Biochemist: The target is aspartate racemase from the Patescibacteria group, possibly a single domain of it: MLKRRAIQLHSFDILCLVIACNTAHILIEELQSVSKIPFISMINEVAKQVNRDRINKVGLMATPSTIKYALYQKALKIKGVNTIIPKRKEQALLEKIIRNVLRGKIAEQDRQKLVSVSDSLKQRGAQAIILGCTELPLIFPEKYVLPVYNSVEILAMALLQKYYKQNTI

The starting minibinder is: MESFELILKPDGSVEQKGVLSESFRQVFRVEDNNLYVKDGKSYKKVKPPKKKSKKSLYILFISV

This is the structural model for those sequences.
């Protein structure tokens, strides 16, 4: 379905394509191989911003699949940025919270547990937190002691920048 | 999970297919074929670029 859709879009005059889900970036190289239209990677845009901010070590909060396929870790490593991930019990907690948010359940207890995971990453030396799942911004607090990288917001800004710079050299 | 598509056109209008996910609605809003982006506590209308282009911007949300 996605490969067929990317091919169908060749008949339109399209500037770029994006995938609005972090885990689905597992497919981005395959999709790009059949698409003449360039994909903008949400993950690469986050890594670029982290690098521009001169951060060297980040805590990654994401789905098990996003972590397993090293989507953020590889992109950040190219920029000289080290990634730390939650411990096994903390990752299990994250997975449960993400499932609850997907079901429309936003609970203060889950928010507090999510903050405890980010605090653990901070104590282990993270200089910033990456919200590497699009559902995490729905529950993560608006203010936090470390810089927080919201992948959806960063993607949106990159898209609008490209939209306004279409004729730029 | 549902997929959605947004096409932001050179004239500033937008086409939507499907329903924006809740996480994406925190950043983008679509109203009357216009795209709005979050700017602080409010949303600002995305205006067309000053220089015209034949290309559209396309967002494909994939449910996984």
């Amino acid at each position: 379905m996605l490969k067929r859709r990317a091919i169908q879009l060749h008949s339109f005059d399209i500037l770029c394509l994006v995938i609005a889900c972090n885990t689905a970036h597992i497919l981005i190289e395959e999709l790009q191989s059949v698409s003449k239209i360039p994909f903008i990677s949400m993950i690469n845009e986050v890594a670029k911003q982290v690098n521009r901010d001169r951060i060297n070590k980040v805590g990654l909060m994401a789905t098990p699949s996003t972590i397993k396929y090293a989507l953020y870790q590889k992109a950040l490593k190219i920029k000289g940025v080290n990634t730390i991930i939650p411990k096994r019990k903390e990752q299990a907690l994250l997975e449960k919270i993400i499932r609850n948010v997907l079901r429309g359940k936003i609970a203060e207890q889950d928010r507090q547990k999510l903050v405890s995971v980010s605090d653990s990453l901070k104590q282990r030396g993270a200089q910033a937190i990456i919200l590497g799942c699009t559902e995490l911004p729905l529950i993560f607090p608006e203010k936090y002691v470390l810089p927080v990288y919201n992948s959806v917001e960063i993607l949106a800004m990159a898209l609008l920048q490209k939209y306004y710079k279409q004729n730029t050299i | 999970m549902e997929s959605f598509e947004l096409i932001l056109k050179p004239d500033g209008s937008v086409e939507q297919k499907g329903v924006l996910s809740e996480s994406f609605r925190q950043v983008f809003r679509v109203e009357d074929n216009n795209l709005y982006v979050k700017d602080g506590k409010s949303y600002k209308k995305v205006k067309p670029p000053k220089k015209k282009s034949k290309k559209s911007l396309y967002i494909l949300f994939i449910s996984v």

Structural biologist: Every structure here, and every gain, loss or tie, is computed rather than measured.

Biochemist: What is the verdict on V to L at position 46 with P to D at position 49?

Structural biologist: Predicted to be detrimental, so the starting design remains the current lead. In this binder loop, L46 keeps target L160 but trades Y163 for Y164. Binder P49 lay against both tyrosines, whereas D49 only grazes Y164 and N167. A carboxylate is probably a poor partner for aromatic faces.

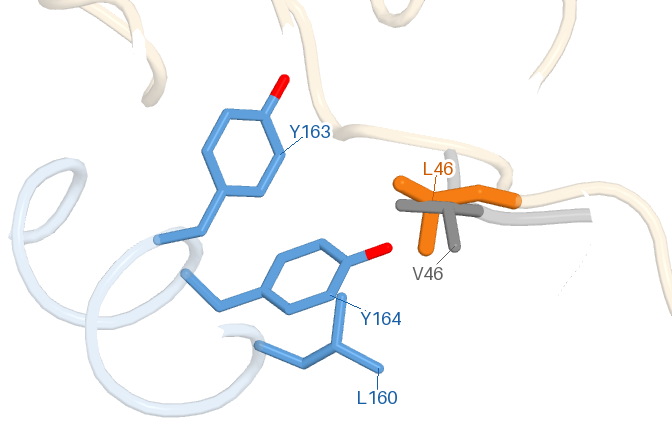
V to L at position 46 near target L160, Y163 and Y164, with the old side chain gray, the new orange and target residues blue. In every panel, a dashed line is a polar contact in that particular model; only those that persist from model to model count as bonds in the text.

Biochemist: Does L to K at position 8 with K to P at position 9 weaken or strengthen binding?

Structural biologist: It is predicted to weaken it greatly. In the binder's first strand, L8 rested on target Y163 and the K9 backbone hydrogen-bonded to it. This candidate cannot be placed reliably, so its contacts are unknown.

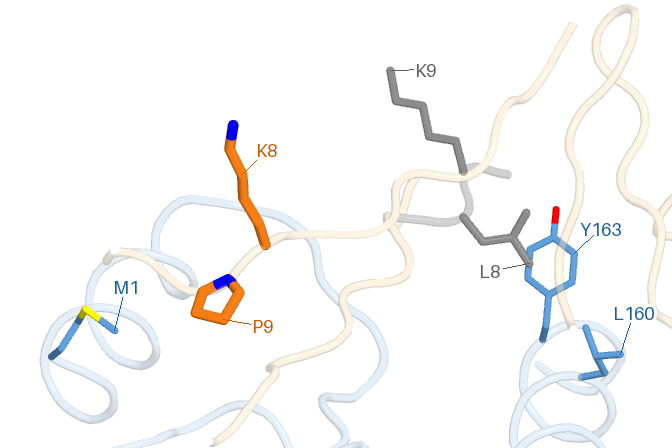
The substitutions at 8 and 9, laid onto the earlier pose, near target L160 and Y163.

Biochemist: Estimate the effect of L to H at position 8 with K to I at position 9.

Structural biologist: It likely impairs binding severely, again with no trustworthy pose. Both candidates remove binder L8, suggesting that target Y163 favors a hydrophobic neighbor, though position 9 changes too.

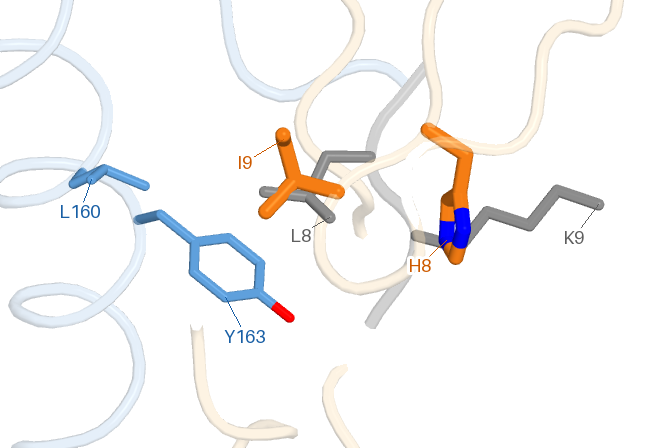
The substitutions at 8 and 9 near target L160 and Y163.

Biochemist: Is E to Q at position 5 with K to R at position 55 good or bad news?

Structural biologist: Neutral news in the prediction, and the lead stays. Binder Q5 gives up a salt bridge to target R5, while loop residue R55 gains one to target D13. The two may offset each other.

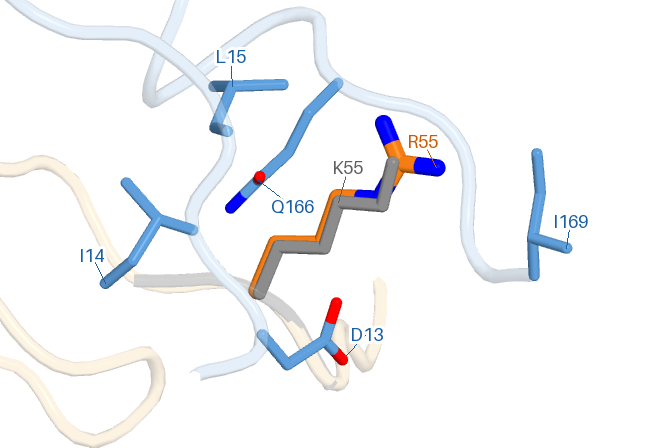
K to R at position 55 near target D13 and L15.

Biochemist: How does S to P at position 23 with S to H at position 63 rank?

Structural biologist: Above the starting design in predicted binding, so it becomes the current lead. In the binder helix, P23 gives up serine's hydrogen bond to the target T134 backbone but sits against T134, E135 and L138. Its compact, rigid ring may suit that surface. Binder H63 merely brushes target A20, though its share cannot be separated.

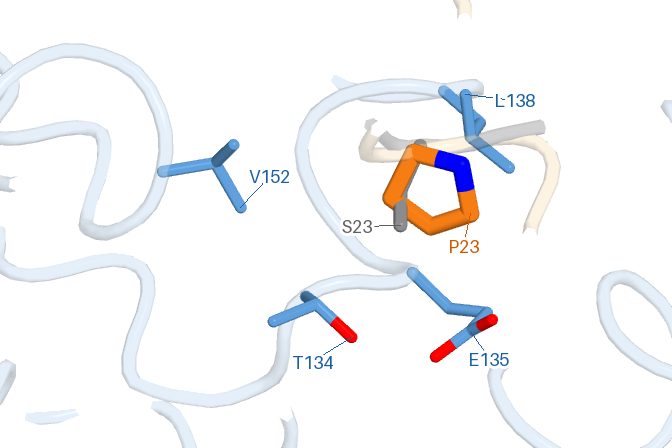
S to P at position 23 near target T134, E135 and L138.

Biochemist: Your verdict on L to M at position 20 with Y to R at position 58?

Structural biologist: Beneficial by prediction, and both carry forward. Binder position 20 makes no lasting contact either way. In the binder's last strand, Y58 touched target I14, while R58 lies across F12 and I14 and pairs its backbone with D13 and L15. The strand pairing seems to shift, perhaps outweighing the loss of binder E5's salt bridge and the hydrogen bonds from K9 and G12 to target Y163.

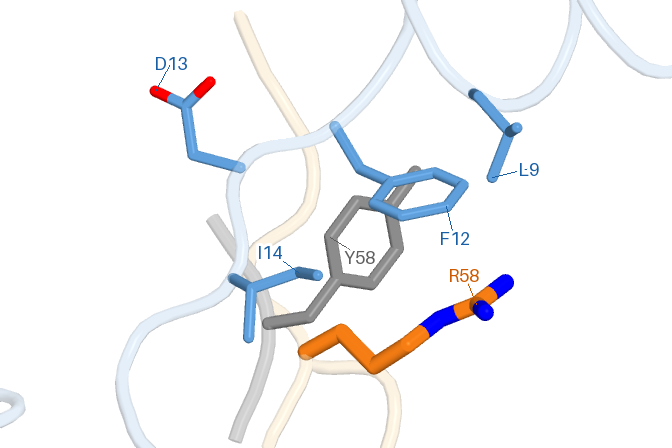
Y to R at position 58 near target F12, D13 and I14.

Biochemist: Does M to W at position 1 with Q to F at position 26 make a weaker or stronger binder?

Structural biologist: A much weaker one, computationally, so neither is kept. Binder W1 newly reaches target L2, and F26 in the helix adds target P137 to L138. But binder K38 loses its salt bridge to target E153, and I62 leaves target F39. The bulky rings may displace the binder.

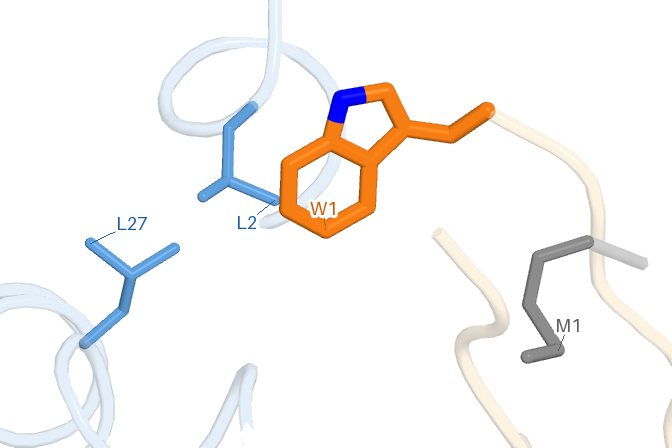
M to W at position 1 near target L2 and L27, with the old binder laid onto the new pose.

Biochemist: Your estimate for L to I at position 60 with V to I at position 64?

Structural biologist: It likely improves binding, and becomes the current lead. The contacts don't show why: binder I60 still touches target I14 and L17, and I64 still touches A24 and L27. Beta-branched isoleucine generally favors strands, and at the terminus it offers more hydrophobic surface than valine, so either could help.

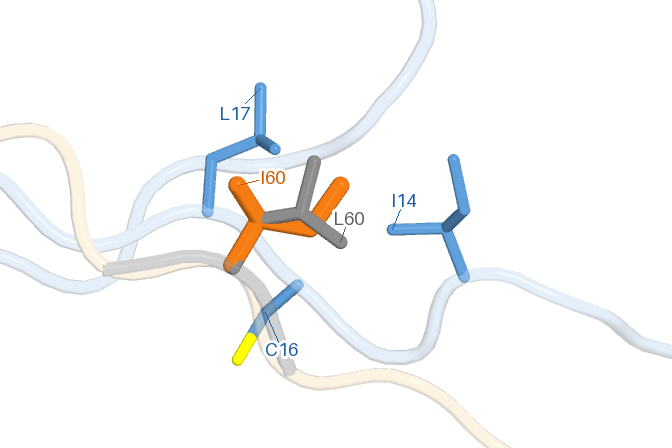
L to I at position 60 near target I14, C16 and L17.

Biochemist: What news on P to L at position 23 with S to T at position 56?

Structural biologist: Bad news: predicted binding drops sharply, and the lead holds. Binder L23 leaves the target's T134 patch for L102, and E22 and F24 lose contacts too. Binder T56 loses serine's backbone pairing with target S11 and D13. Both helix and strand appear unseated.

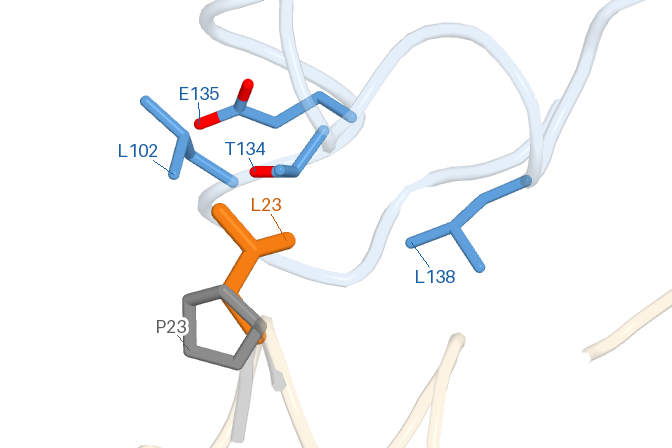
P to L at position 23 near target L102, T134 and L138, with the old binder laid onto the new pose.

Biochemist: Where does V to A at position 46 with F to L at position 61 rank?

Structural biologist: Far below the current lead in the prediction. Binder A46 hardly reaches target L160 and loses Y163. Binder L61 keeps target V18 but exchanges L159 for A20, and R58 loses its backbone pairing. The smaller side chains probably leave this hydrophobic surface underfilled.

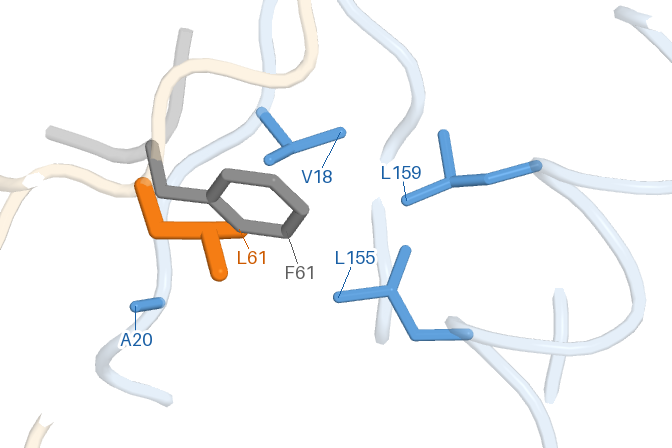
F to L at position 61 near target V18, A20 and L159.

Biochemist: And the verdict on P to I at position 23 with R to Q at position 58?

Structural biologist: Strongly detrimental, as modelled. Binder I23 keeps proline's partners, but Q58 retains only target I14, losing F12 and the backbone pairing. Binder K55 also loses its salt bridge to target D13. That points toward position 58, without clearing position 23.

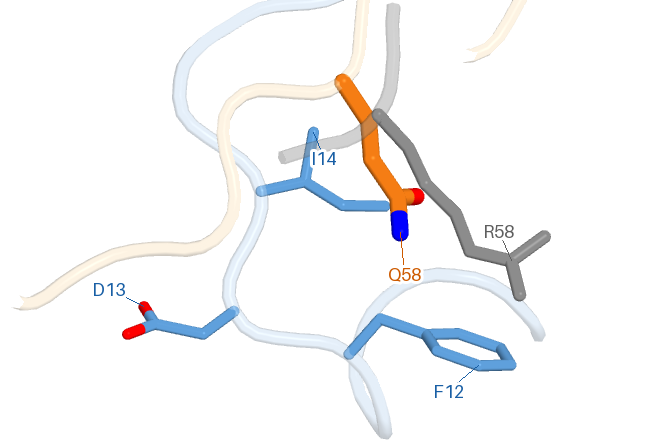
R to Q at position 58 near target F12, D13 and I14.

Biochemist: Is binding weaker or stronger with I to F at position 60 and I to Q at position 64?

Structural biologist: Much weaker, in the prediction. Binder F60 keeps its backbone pairing, but its ring meets target R5 and L9 instead of I14 and L17. Polar Q64 leaves target A24 and L27 for L2. Both sites seem to prefer aliphatic side chains.

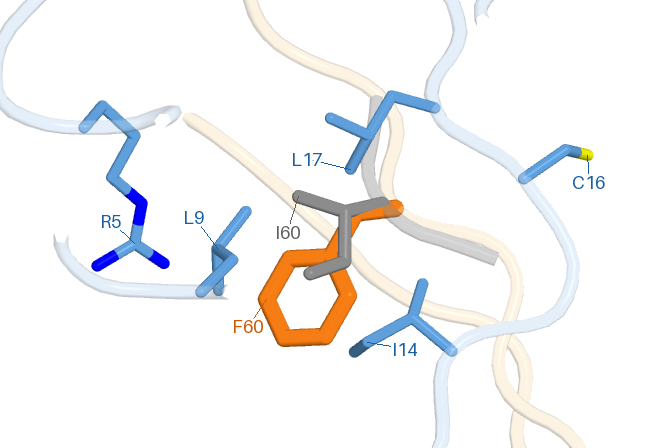
I to F at position 60 near target R5, L9, I14 and L17.

Biochemist: Estimate K to H at position 55 with R to L at position 58.

Structural biologist: It likely impairs binding. Binder H55 lacks lysine's salt bridge to target D13. Binder L58 touches target L9, I14 and L17 and pairs with C16, as the starting tyrosine did, suggesting that the strand slips back.

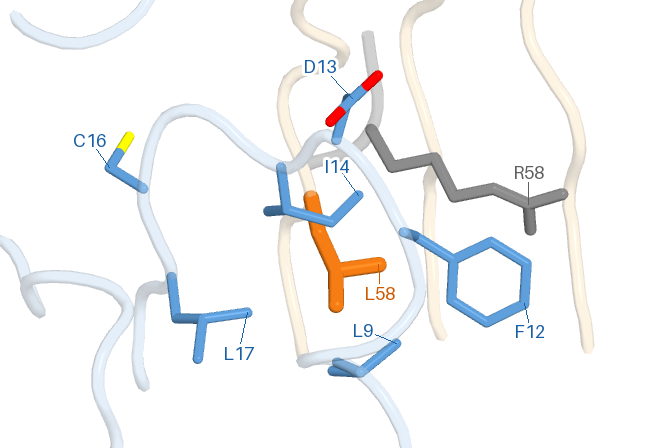
R to L at position 58 near target L9, I14, C16 and L17.

Biochemist: Good or bad news for L to I at position 57 with R to I at position 58?

Structural biologist: Bad: predicted binding suffers. Binder L57 lay against target Y163 and Q166, and R58 against F12 and I14, but both isoleucines make only glancing contacts. A taste for strands evidently isn't enough here.

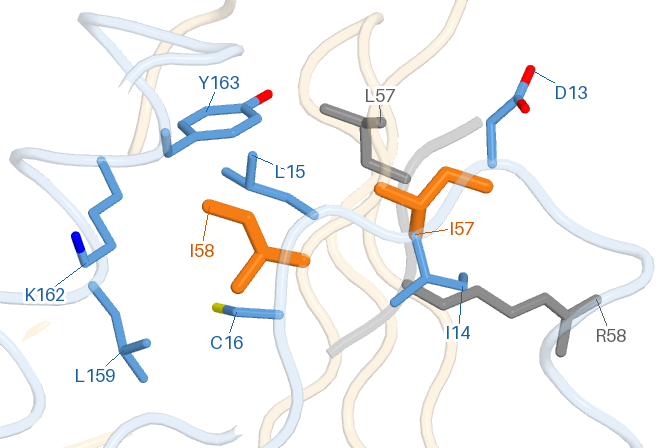
Isoleucines at 57 and 58 near target D13, L15, C16 and Y163.

Biochemist: How would you rank S to N at position 56 with L to E at position 57?

Structural biologist: Below the current lead in computed binding. Binder N56 loses the backbone pairing with target S11 and D13. Binder E57 leaves target Y163 and brings its negative charge near D13, which probably repels it.

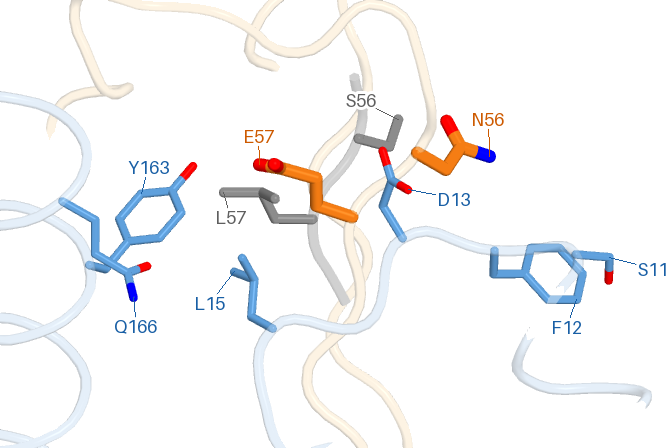
The substitutions at 56 and 57 near target S11, D13 and Y163.

Biochemist: Verdict on K to N at position 41 with R to I at position 58?

Structural biologist: Predicted detrimental. Binder N41 removes a positive loop charge near target K143, which in principle should help. But binder I58 pairs with target C16 instead of D13 and L15, and K55 loses its salt bridge, suggesting another slip.

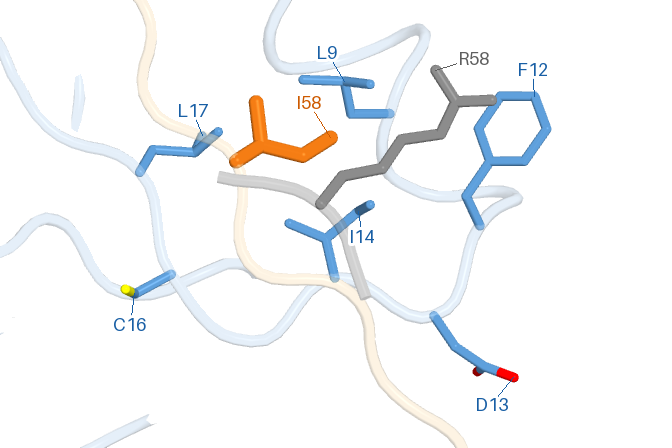
R to I at position 58 near target L9, I14, C16 and L17.

Biochemist: Does V to Q at position 37 with K to N at position 41 weaken or strengthen binding?

Structural biologist: The model says it weakens it. Binder V37, on a strand, covered target M157 and L160, while Q37 keeps only L160, and neighboring K38 loses target E153. Binder N41 just skims target E142. A polar amide probably suits this hydrophobic helix face poorly.

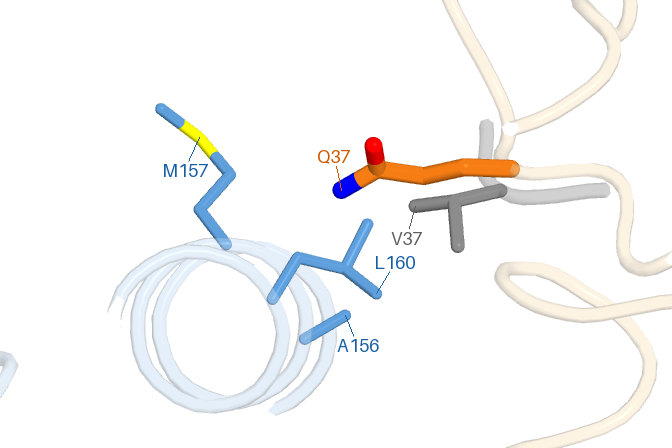
V to Q at position 37 near target M157 and L160.

Biochemist: What do you estimate for K to T at position 55 with L to H at position 57?

Structural biologist: It likely impairs binding. Binder K55 stretched along target H10, S11 and F12 and bridged to D13, whereas short, neutral T55 holds nothing consistently. Binder H57 moves from target Y163 and Q166 to D13 and L15.

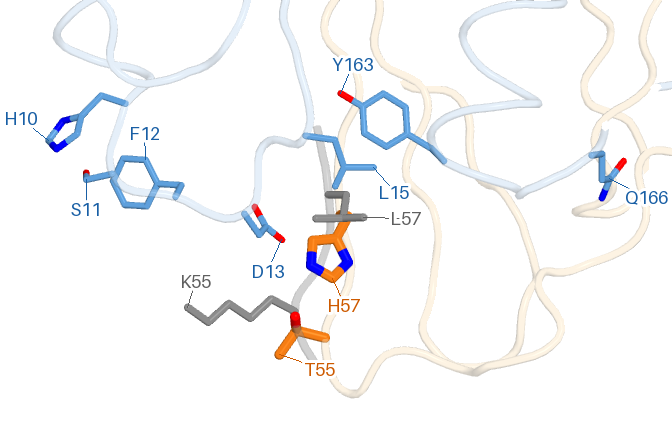
The substitutions at 55 and 57 near target F12, D13, L15 and Y163.

Biochemist: And the news on K to N at position 41 with R to K at position 58?

Structural biologist: Neutral: predicted binding is about level, so the lead stays. Binder N41 has no stable contact, and K58 reproduces arginine's packing and backbone pairing. The isoleucine candidate also carried N41 and fared worse, so that difference belongs to position 58.

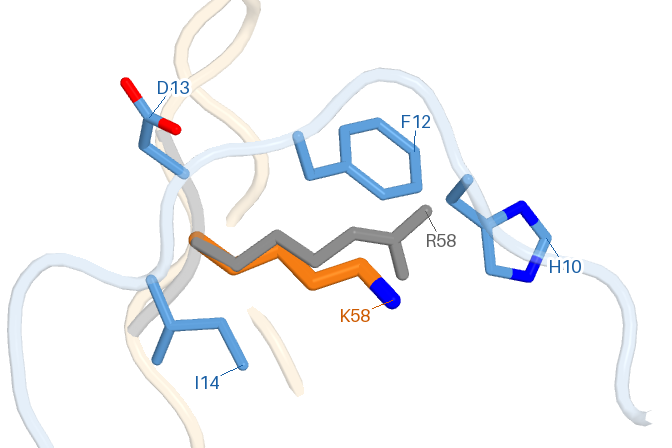
R to K at position 58 near target F12, D13 and I14.

Biochemist: Which design comes out best?

Structural biologist: The one carrying M20, P23, R58, I60, H63 and I64. It has a confidently modelled interface and far better predicted binding than the start: MESFELILKPDGSVEQKGVMSEPFRQVFRVEDNNLYVKDGKSYKKVKPPKKKSKKSLRIIFIHI

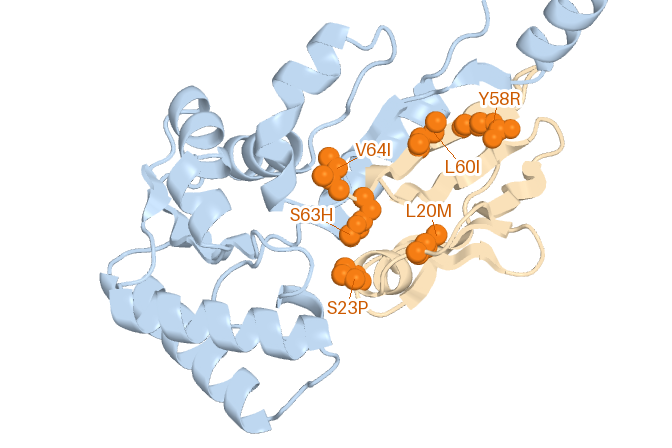
The final complex, target pale blue and binder pale orange, with side chains that differ from the start as orange spheres.

Biochemist: So what does this target want from a binder?

Structural biologist: The predictions favor a binder strand paired with the target's backbone from S11 to A20. That strand does best with a long, positive side chain at 55 for target D13, serine at 56, leucine at 57, and arginine or lysine at 58 across target F12 and I14. Further along, they favor isoleucine at 60 and 64 and phenylalanine at 61.

They also favor binder L8, V37, V46 and P49 covering the target helix from M157 to Y164, and a compact proline at 23 beside target T134 and L138. They disfavor polar or charged replacements at those hydrophobic sites, acid near target D13, uncharged residues at 58, and added aromatic bulk that shifts the pose. Because the substitutions come in pairs, most of these single-position preferences remain inferences.